A tyrosine on a β-strand sits in the middle of the site this 84-residue minibinder is modelled to cover. The target is a lactococcin 972 family bacteriocin from Bacillaceae.

Target sequence: MIQGVLNLKTTKWMLVGALTLSLSGTMLSSANAVTLDDPTIYGGWSEDTGYFTLRQDSGFSSLATSNPVHRATKDYTRRGSAVYERVIANTTWSGVYHYSRARYESAITGSVAADSGRVWGLGTTQAISGWHPGDLDWVAKTYYGK

Starting binder: MRKIKILVVLPSGEVEEVEIDENGKSDVFDDPVELLEKLLRPNMPALFPVKINGERYIARASEATLIEDDGTREHYYSLKIRRL

This is the structural model for those sequences.
């Protein structure tokens, strides 16, 4: 019976790994191909995988060189019986002109929605996505860079 | 921490508020202890199966703040679900 094969004892272990799409920890596309297409991105957060760093400045350009501190939070609000959500990026990067960005990305197509755009500044920047319907197929994402 | 608040977001976009006490009692989730173990881990898994009233679902989980109409803010775990 074909369904019985999919429900084997060893299948539970592999199914959990495959179901989370975390086989080998990040599915060979761990850096998210979209983020690699933008050379200004230094890091961010995805509600699927958490915080990540793609680049770090290791130069000795000044004693004021600092590490960015990036935080992502999500809000929900009610509209009738439904829920809408948004994601907020906060980046503190002392001495560095930088941006934060918050948006939703389709887990199916890679399309972008509710995009804050790049919010540039010194010190602390805050980017707030638009409100997006609560939907399993859309993933909250934040980015920072310079 | 006495109770864990969960927003279950249905495929329709409708939301159901569910509470699970720290002893793992729930009228909604078939295995509430297993769910709490996933939600309360330092590295909470973002995508996992859940069973609700005998039906199997895939859930996307995250932490979020619900902002009510009167401006009050409460922390929840959200589960956006879809039938398997």
């Amino acid at each position: 019976m074909i369904q019985g094969v999919l429900n084997l004892k060893t299948t539970k272990w592999m199914l959990v790994g495959a179901l989370t799409l975390s086989l080998s920890g990040t599915m060979l596309s761990s850096a998210n191909a979209v983020t690699l297409d933008d050379p200004t991105i230094y890091g961010g957060w995805s509600e699927d995988t958490g915080y990540f760093t793609l680049r770090q400045d290791s130069g000795f350009s000044s004693l004021a060189t600092s590490n960015p501190v990036h935080r992502a939070t999500k809000d929900y609000t009610r509209r009738g019986s439904a829920v809408y959500e948004r994601v907020i990026a906060n980046t503190t990067w002392s001495g560095v002109y930088h941006y934060s960005r918050a948006r939703y990305e389709s887990a199916i197509t890679g399309s972008v929605a509710a995009d804050s755009g790049r919010v540039w500044g010194l010190g602390t920047t805050q980017a707030i996505s638009g409100w997006h319907p609560g939907d399993l197929d859309w993933v909250a994402k934040t980015y920072y860079g310079k | 921490m006495r109770k864990i608040k969960i927003l279950v977001v249905l495929p329709s976009g409708e939301v159901e508020e569910v509470e699970i006490d720290e002893n793992g009692k729930s009228d909604v989730f078939d295995d509430p202890v297993e769910l709490l173990e996933k939600l309360l881990r330092p590295n909470m898994p973002a995508l996992f199966p859940v069973k609700i009233n005998g039906e199997r679902y895939i859930a996307r989980a995250s932490e979020a703040t619900l902002i009510e109409d009167d401006g009050t803010r409460e922390h929840y775990y959200s589960l956006k679900i879809r039938r398997l």

Nobody has measured binding here: every structure and outcome is a computed prediction.

That tyrosine is the target's Tyr76. The binder's fourth strand pairs with its backbone, while binder Leu7, Ala64, Leu66 and Ser78 gather around it. Nearby, binder Arg60, Lys80 and Arg82 meet the target's acidic Glu47, Asp48, Glu85 and Asp137. Each mutant is built on, and compared with, the best design so far, called the incumbent.

## Mutant 1

Problem: Would you expect Leu47Thr/Ala64Glu to loosen the binder's hold on the target?

Solution: Yes, the predicted hold is far looser, and no reliable pose emerges. In the starting binder, Ala64 rests against target Lys74 and Tyr76, while Leu47 has no stable contact. A larger, charged glutamate may fit poorly in alanine's place, but the two substitutions cannot be judged separately.

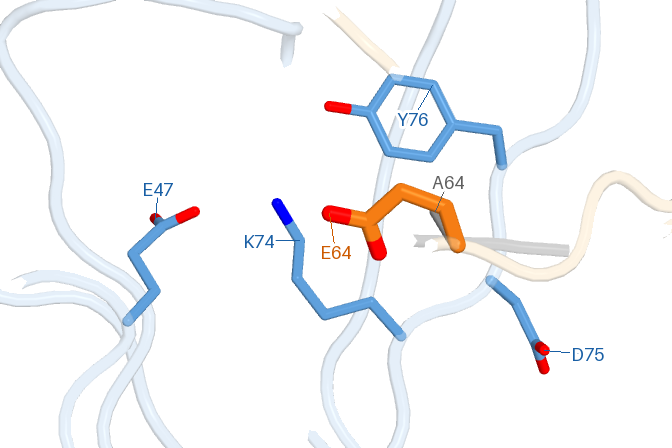
Ala64Glu overlaid on the earlier pose, with the old side chain gray, the new one orange, and target Glu47, Lys74, Asp75 and Tyr76 blue. Throughout, dashed lines are the polar contacts of just the one model drawn; the text goes by what most predictions agree on, which may be fewer bonds.

## Mutant 2

Problem: Is the predicted effect of Ala46Lys on affinity enhancing, neutral or detrimental?

Solution: Detrimental. Alanine in this binder loop touches target Asp48, and so does lysine, in a shifted pose. The opposite charges look like natural partners, yet no salt bridge forms. The starting design stays.

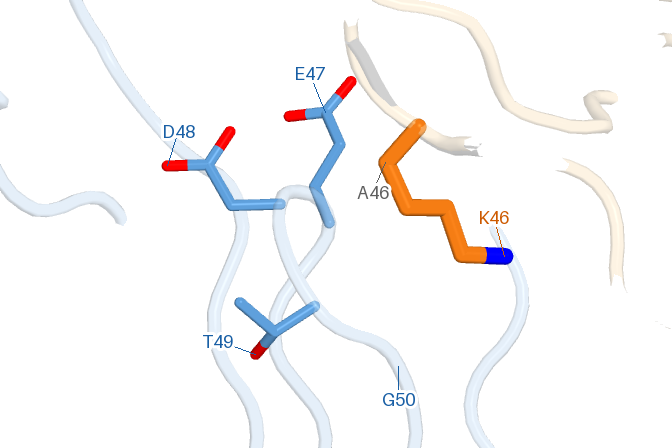
Ala46Lys beside target Glu47, Asp48 and Thr49, with the old binder overlaid on the new pose.

## Mutant 3

Problem: Does Leu10Tyr bring about stronger predicted binding than the incumbent's?

Solution: Yes, and it is carried forward. Neither residue at this first-strand position contacts the target consistently. The binder shifts, bringing its Ser62 against target Glu47, while its Glu14 and Val15 lose hydrogen bonds to target Ser81. The benefit seems indirect, and these contacts do not clearly explain it.

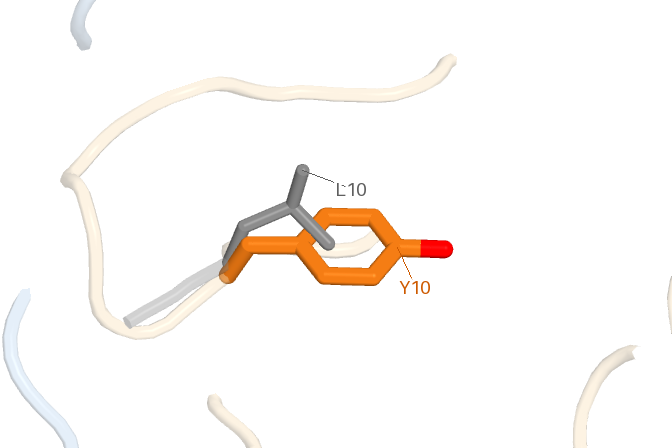
Leu10Tyr, overlaid in the new pose, with no target residue close enough to draw.

## Mutant 4

Problem: Following Ala46Lys, now alongside Tyr10, how does the binder compare with the incumbent?

Solution: It is predicted to bind far worse. The lysine keeps alanine's contact with target Asp48 and also reaches Thr49, again without a salt bridge. Touching more of the target is no guarantee of improvement, and the contacts leave this large drop unexplained.

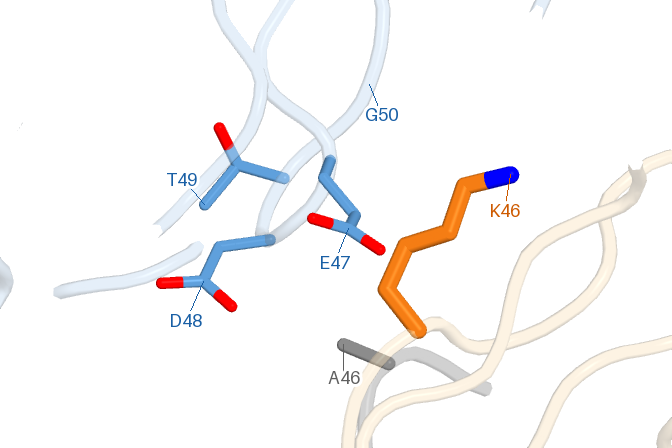
Ala46Lys near target Glu47, Asp48, Thr49 and Gly50.

## Mutant 5

Problem: Would you expect Gly24Ala/Thr65Tyr to loosen the binder's hold?

Solution: No, the modelled hold tightens, and both substitutions are kept. Binder Tyr65 preserves threonine's backbone hydrogen bonds to target Lys74 and Tyr76 and adds packing against Thr73. Binder Arg60 and Ile67 gain contacts with target Val139 and Trp131, respectively, although binder Glu68 loses its salt bridge to target Arg78.

Tyrosine suits β-strands and offers a broad surface, which may help. Ala24 has no stable target contact but could stiffen its binder loop, so neither gets sole credit.

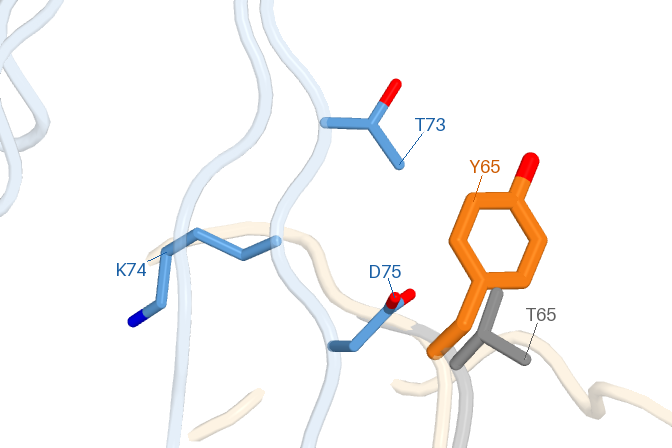
Thr65Tyr alongside target Thr73, Lys74 and Asp75.

## Mutant 6

Problem: How would you classify Leu7Ile: enhancing, neutral or detrimental?

Solution: Strongly detrimental to predicted affinity. Leu7, on the binder's first strand, lies against target Tyr76, which isoleucine only grazes. The pose moves, separating binder Val9 from target Val83 and binder Arg60 from target Val139. Isoleucine has the same atoms as leucine but branches closer to the backbone, so shape probably matters here.

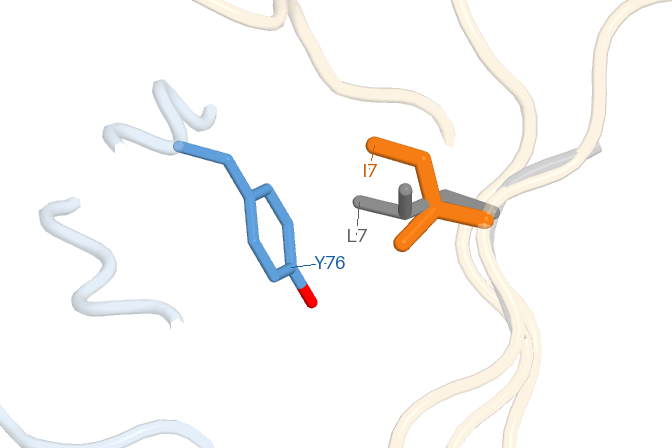
Leu7Ile next to target Tyr76, overlaid in the new pose.

## Mutant 7

Problem: Does Val15Ala/Met44Gln/Ala46Lys produce stronger binding than the incumbent's?

Solution: Yes, stronger binding is predicted, and all three are carried forward. On the binder's second strand, Ala15 keeps valine's contact with target Val83, and in the adjusted pose binder Glu14 regains its hydrogen bond to target Ser81. Binder loop position 44 has no lasting contact before or after, and position 46 still touches target Asp48.

Ala46Lys alone fares badly in both earlier tests. Its companions may outweigh it or change its setting, but the contacts cannot tell us which.

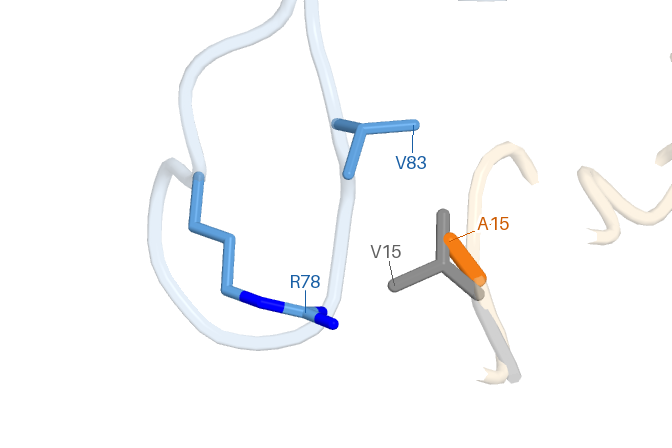
Val15Ala near target Arg78 and Val83, overlaid in the new pose.

## Mutant 8

Problem: After Arg82Gln, how does the binder compare with the incumbent?

Solution: It binds worse in the prediction. Arg82, on the binder's fifth strand, leans on target Leu136 and forms a salt bridge with Asp137. Neutral glutamine keeps only the packing, suggesting that the charge matters. As the pose shifts, binder Ser62 also loses its hydrogen bond to target Lys74.

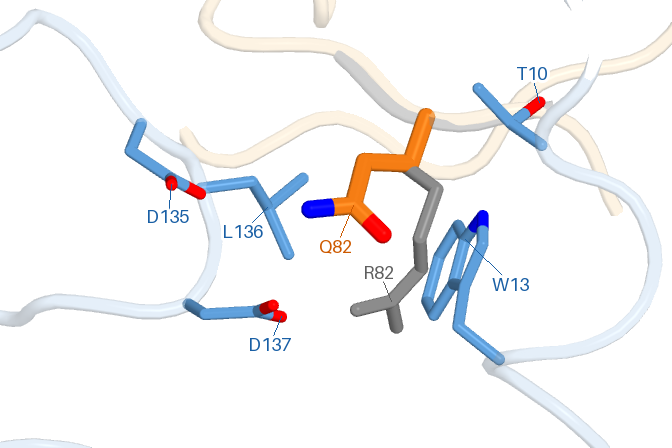
Arg82Gln near target Asp135, Leu136 and Asp137, overlaid in the new pose.

## Mutant 9

Problem: Would you expect Val33Gly/Arg82Tyr to loosen the binder's grip?

Solution: Yes, the predicted grip is much looser. Tyrosine still touches target Leu136 but cannot replace the salt bridge to Asp137, and binder Arg60 stops packing against target Leu136 and Val139. Binder position 33 has no regular target contact either way, though glycine could destabilize its helix. Both substitutions may contribute.

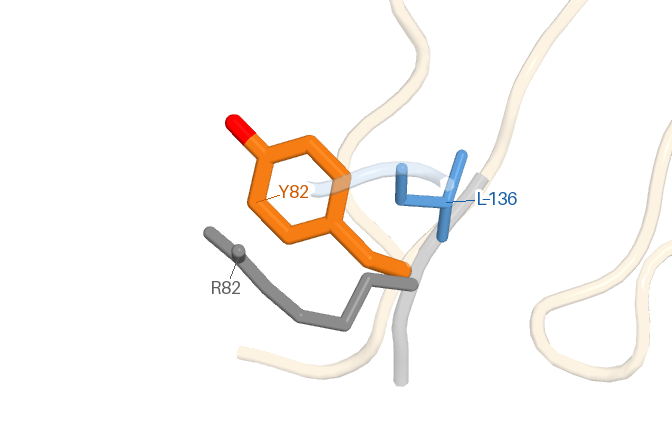
Arg82Tyr beside target Leu136, overlaid in the new pose.

## Mutant 10

Problem: Is Ala59Ser enhancing, neutral or detrimental for computed affinity?

Solution: Neutral, so the incumbent stays. Both small residues at this fourth-strand position merely brush target Leu136. The pose shifts, but the added hydroxyl finds no hydrogen-bond partner on the target.

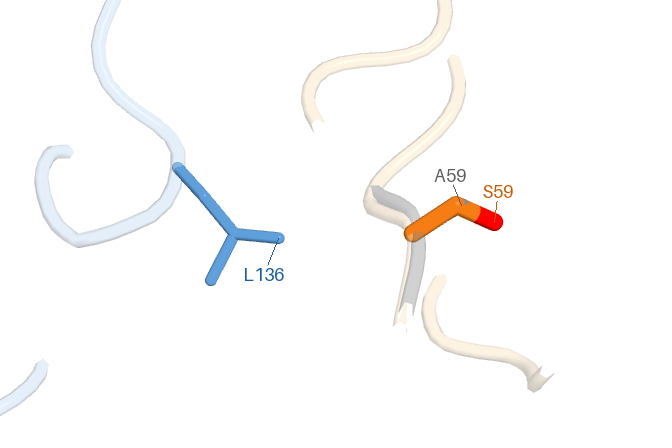
Ala59Ser near target Leu136, overlaid in the new pose.

## Mutant 11

Problem: Does Ile4Arg bring about stronger binding?

Solution: No, predicted binding roughly matches the incumbent's, and the substitution is dropped. Neither side chain at this first-strand position engages the target steadily, which may be why such a different chemistry is tolerated. The pose moves and binder Arg60 loses its packing against target Leu136, at no evident cost.

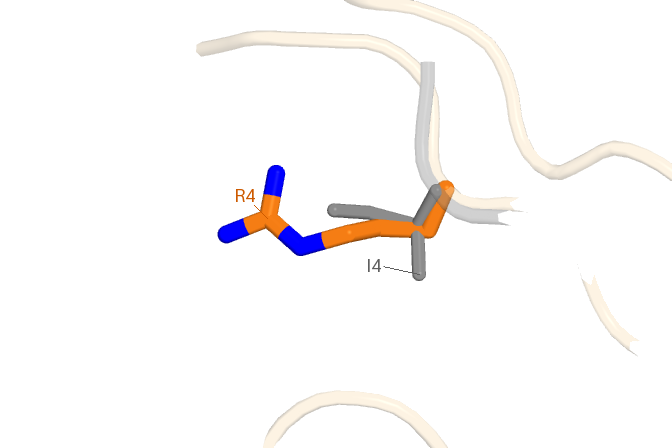
Ile4Arg, overlaid in the new pose, with no target residue near enough to show.

## Mutant 12

Problem: Following Leu40Phe, how does the binder compare with the incumbent?

Solution: It is predicted to bind comparably. Phenylalanine reaches from the binder's helix to target Leu6, where leucine has no stable contact, and the pose shifts. This hydrophobic contact with a target loop apparently adds little, and the binder keeps Leu40.

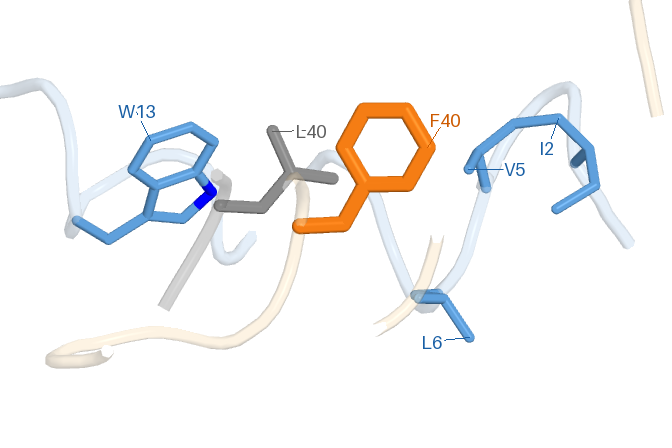
Leu40Phe with target Ile2, Val5, Leu6 and Trp13.

## Mutant 13

Problem: Would you expect Glu22Gln/Lys80Ala to loosen the hold?

Solution: Yes, the computed hold loosens greatly. Lys80, on the binder's fifth strand, forms salt bridges with target Glu47 and Glu85 and hydrogen bonds to the backbone of Asp135 and Trp138. Alanine retains only a contact with target Leu136. Binder Arg60 takes over several of those partners in the shifted pose, without rescuing the design.

Binder Glu22 only skims the target's N-terminal stretch, and glutamine makes no steady contact. Losing the lysine is therefore the likelier cause, though it is not tested alone.

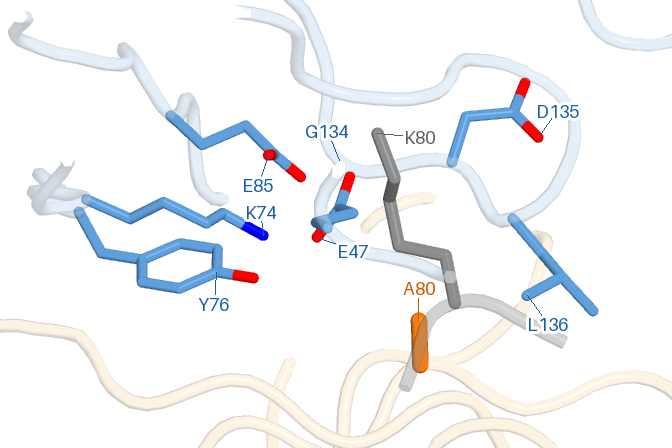
Lys80Ala among target Glu47, Lys74, Glu85, Asp135 and Leu136.

## Mutant 14

Problem: Classify the effect of Ala64Met: enhancing, neutral or detrimental?

Solution: Detrimental, with a large fall in predicted affinity. Alanine fits against both target Lys74 and Tyr76. Methionine touches only Tyr76, and the binder adopts a different pose. This single substitution suggests there is little room here, which also fits the earlier mutant containing Ala64Glu.

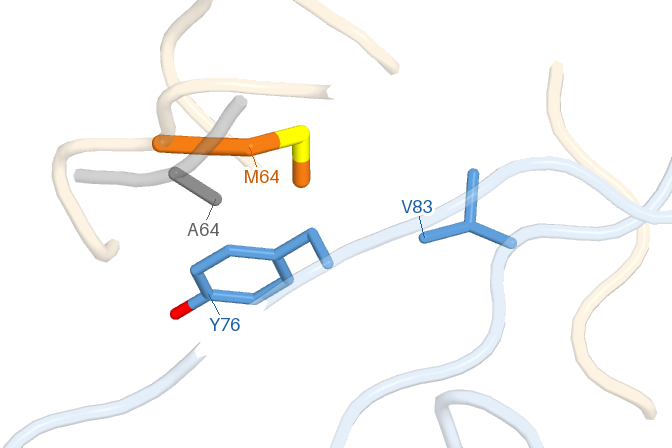
Ala64Met near target Tyr76 and Val83, overlaid in the new pose.

## Mutant 15

Problem: Does Asn23Leu/Arg60Thr/Arg82Thr strengthen binding over the incumbent?

Solution: No, predicted binding weakens sharply. Binder Arg60 forms a salt bridge with target Asp48, bonds to the backbone of Leu136 and lies against Glu47, Leu136 and Val139. Threonine keeps only the Glu47 contact. Binder Thr82 still touches target Leu136 but loses the bridge to Asp137, while binder loop position 23 remains without a stable contact. Short, neutral side chains probably cannot serve this acidic patch, although each one's share of the loss is unknown.

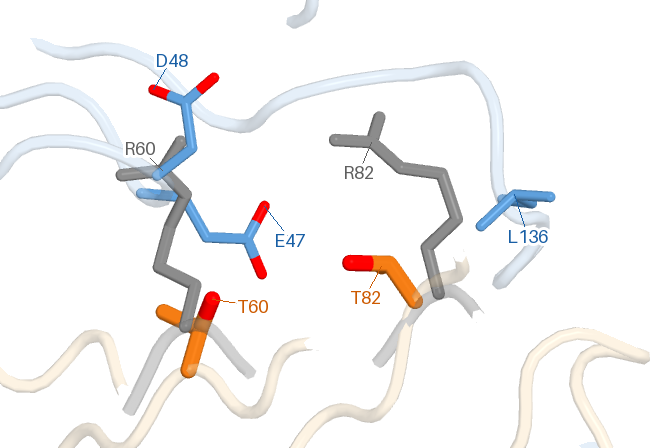
Arg60Thr/Arg82Thr with target Glu47, Asp48 and Leu136, overlaid in the new pose.

## Mutant 16

Problem: Following Glu37Asn/Glu63Ala/Ala64Ser, how does the binder compare with the incumbent?

Solution: Modelled binding is comparable, so none of the three is kept. Binder Ser64 preserves alanine's contacts with target Lys74 and Tyr76, consistent with a space that accepts small residues. Before and after, binder position 63 only grazes target Lys74, and position 37 on the binder's helix has no lasting contact. The pose shifts with little net effect.

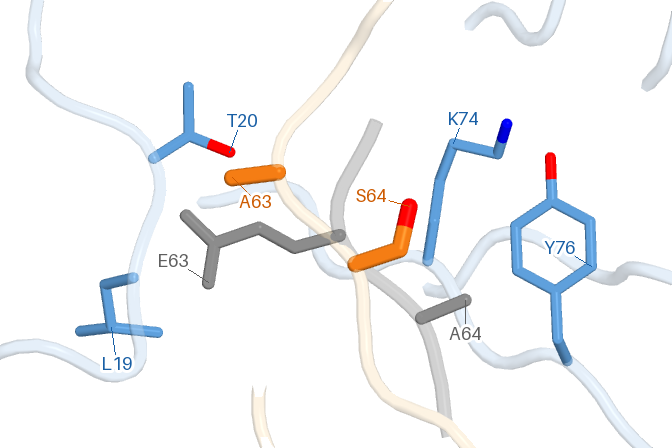
Glu63Ala/Ala64Ser near target Leu19, Thr20, Lys74 and Tyr76.

## What this target wants

The best design overall is mutant 7, which carries Leu10Tyr/Val15Ala/Gly24Ala/Met44Gln/Ala46Lys/Thr65Tyr. It is predicted to bind far better than the start, with a confidently modelled interface.

Final binder: MRKIKILVVYPSGEAEEVEIDENAKSDVFDDPVELLEKLLRPNQPKLFPVKINGERYIARASEAYLIEDDGTREHYYSLKIRRL

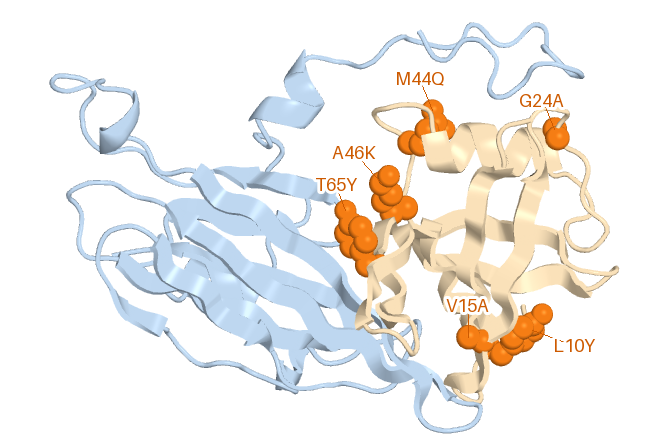
The final complex, with the target pale blue, the binder pale orange and the side chains that differ from the start as orange spheres.

The predictions favor a binder strand that pairs, through positions 65 and 67, with the backbone of target Lys74 and Tyr76. Around that tyrosine, they favor leucine at binder position 7 and a small residue, alanine or perhaps serine, at 64. Tyrosine at binder position 65 extends the packing to target Thr73, though its benefit is never isolated.

Facing the acidic patch, they favor long, positive side chains: binder Arg60 for target Asp48, binder Lys80 for target Glu47 and Glu85, and binder Arg82 for target Asp137. Away from the interface, binder Tyr10 helps for reasons that remain unclear.

They argue against isoleucine at binder position 7, bulk at 64, and neutral replacements for those three basic residues. Extra positive charge is no dependable shortcut either: binder Lys46 forms no salt bridge, and it appears in an improved design only together with Val15Ala and Met44Gln.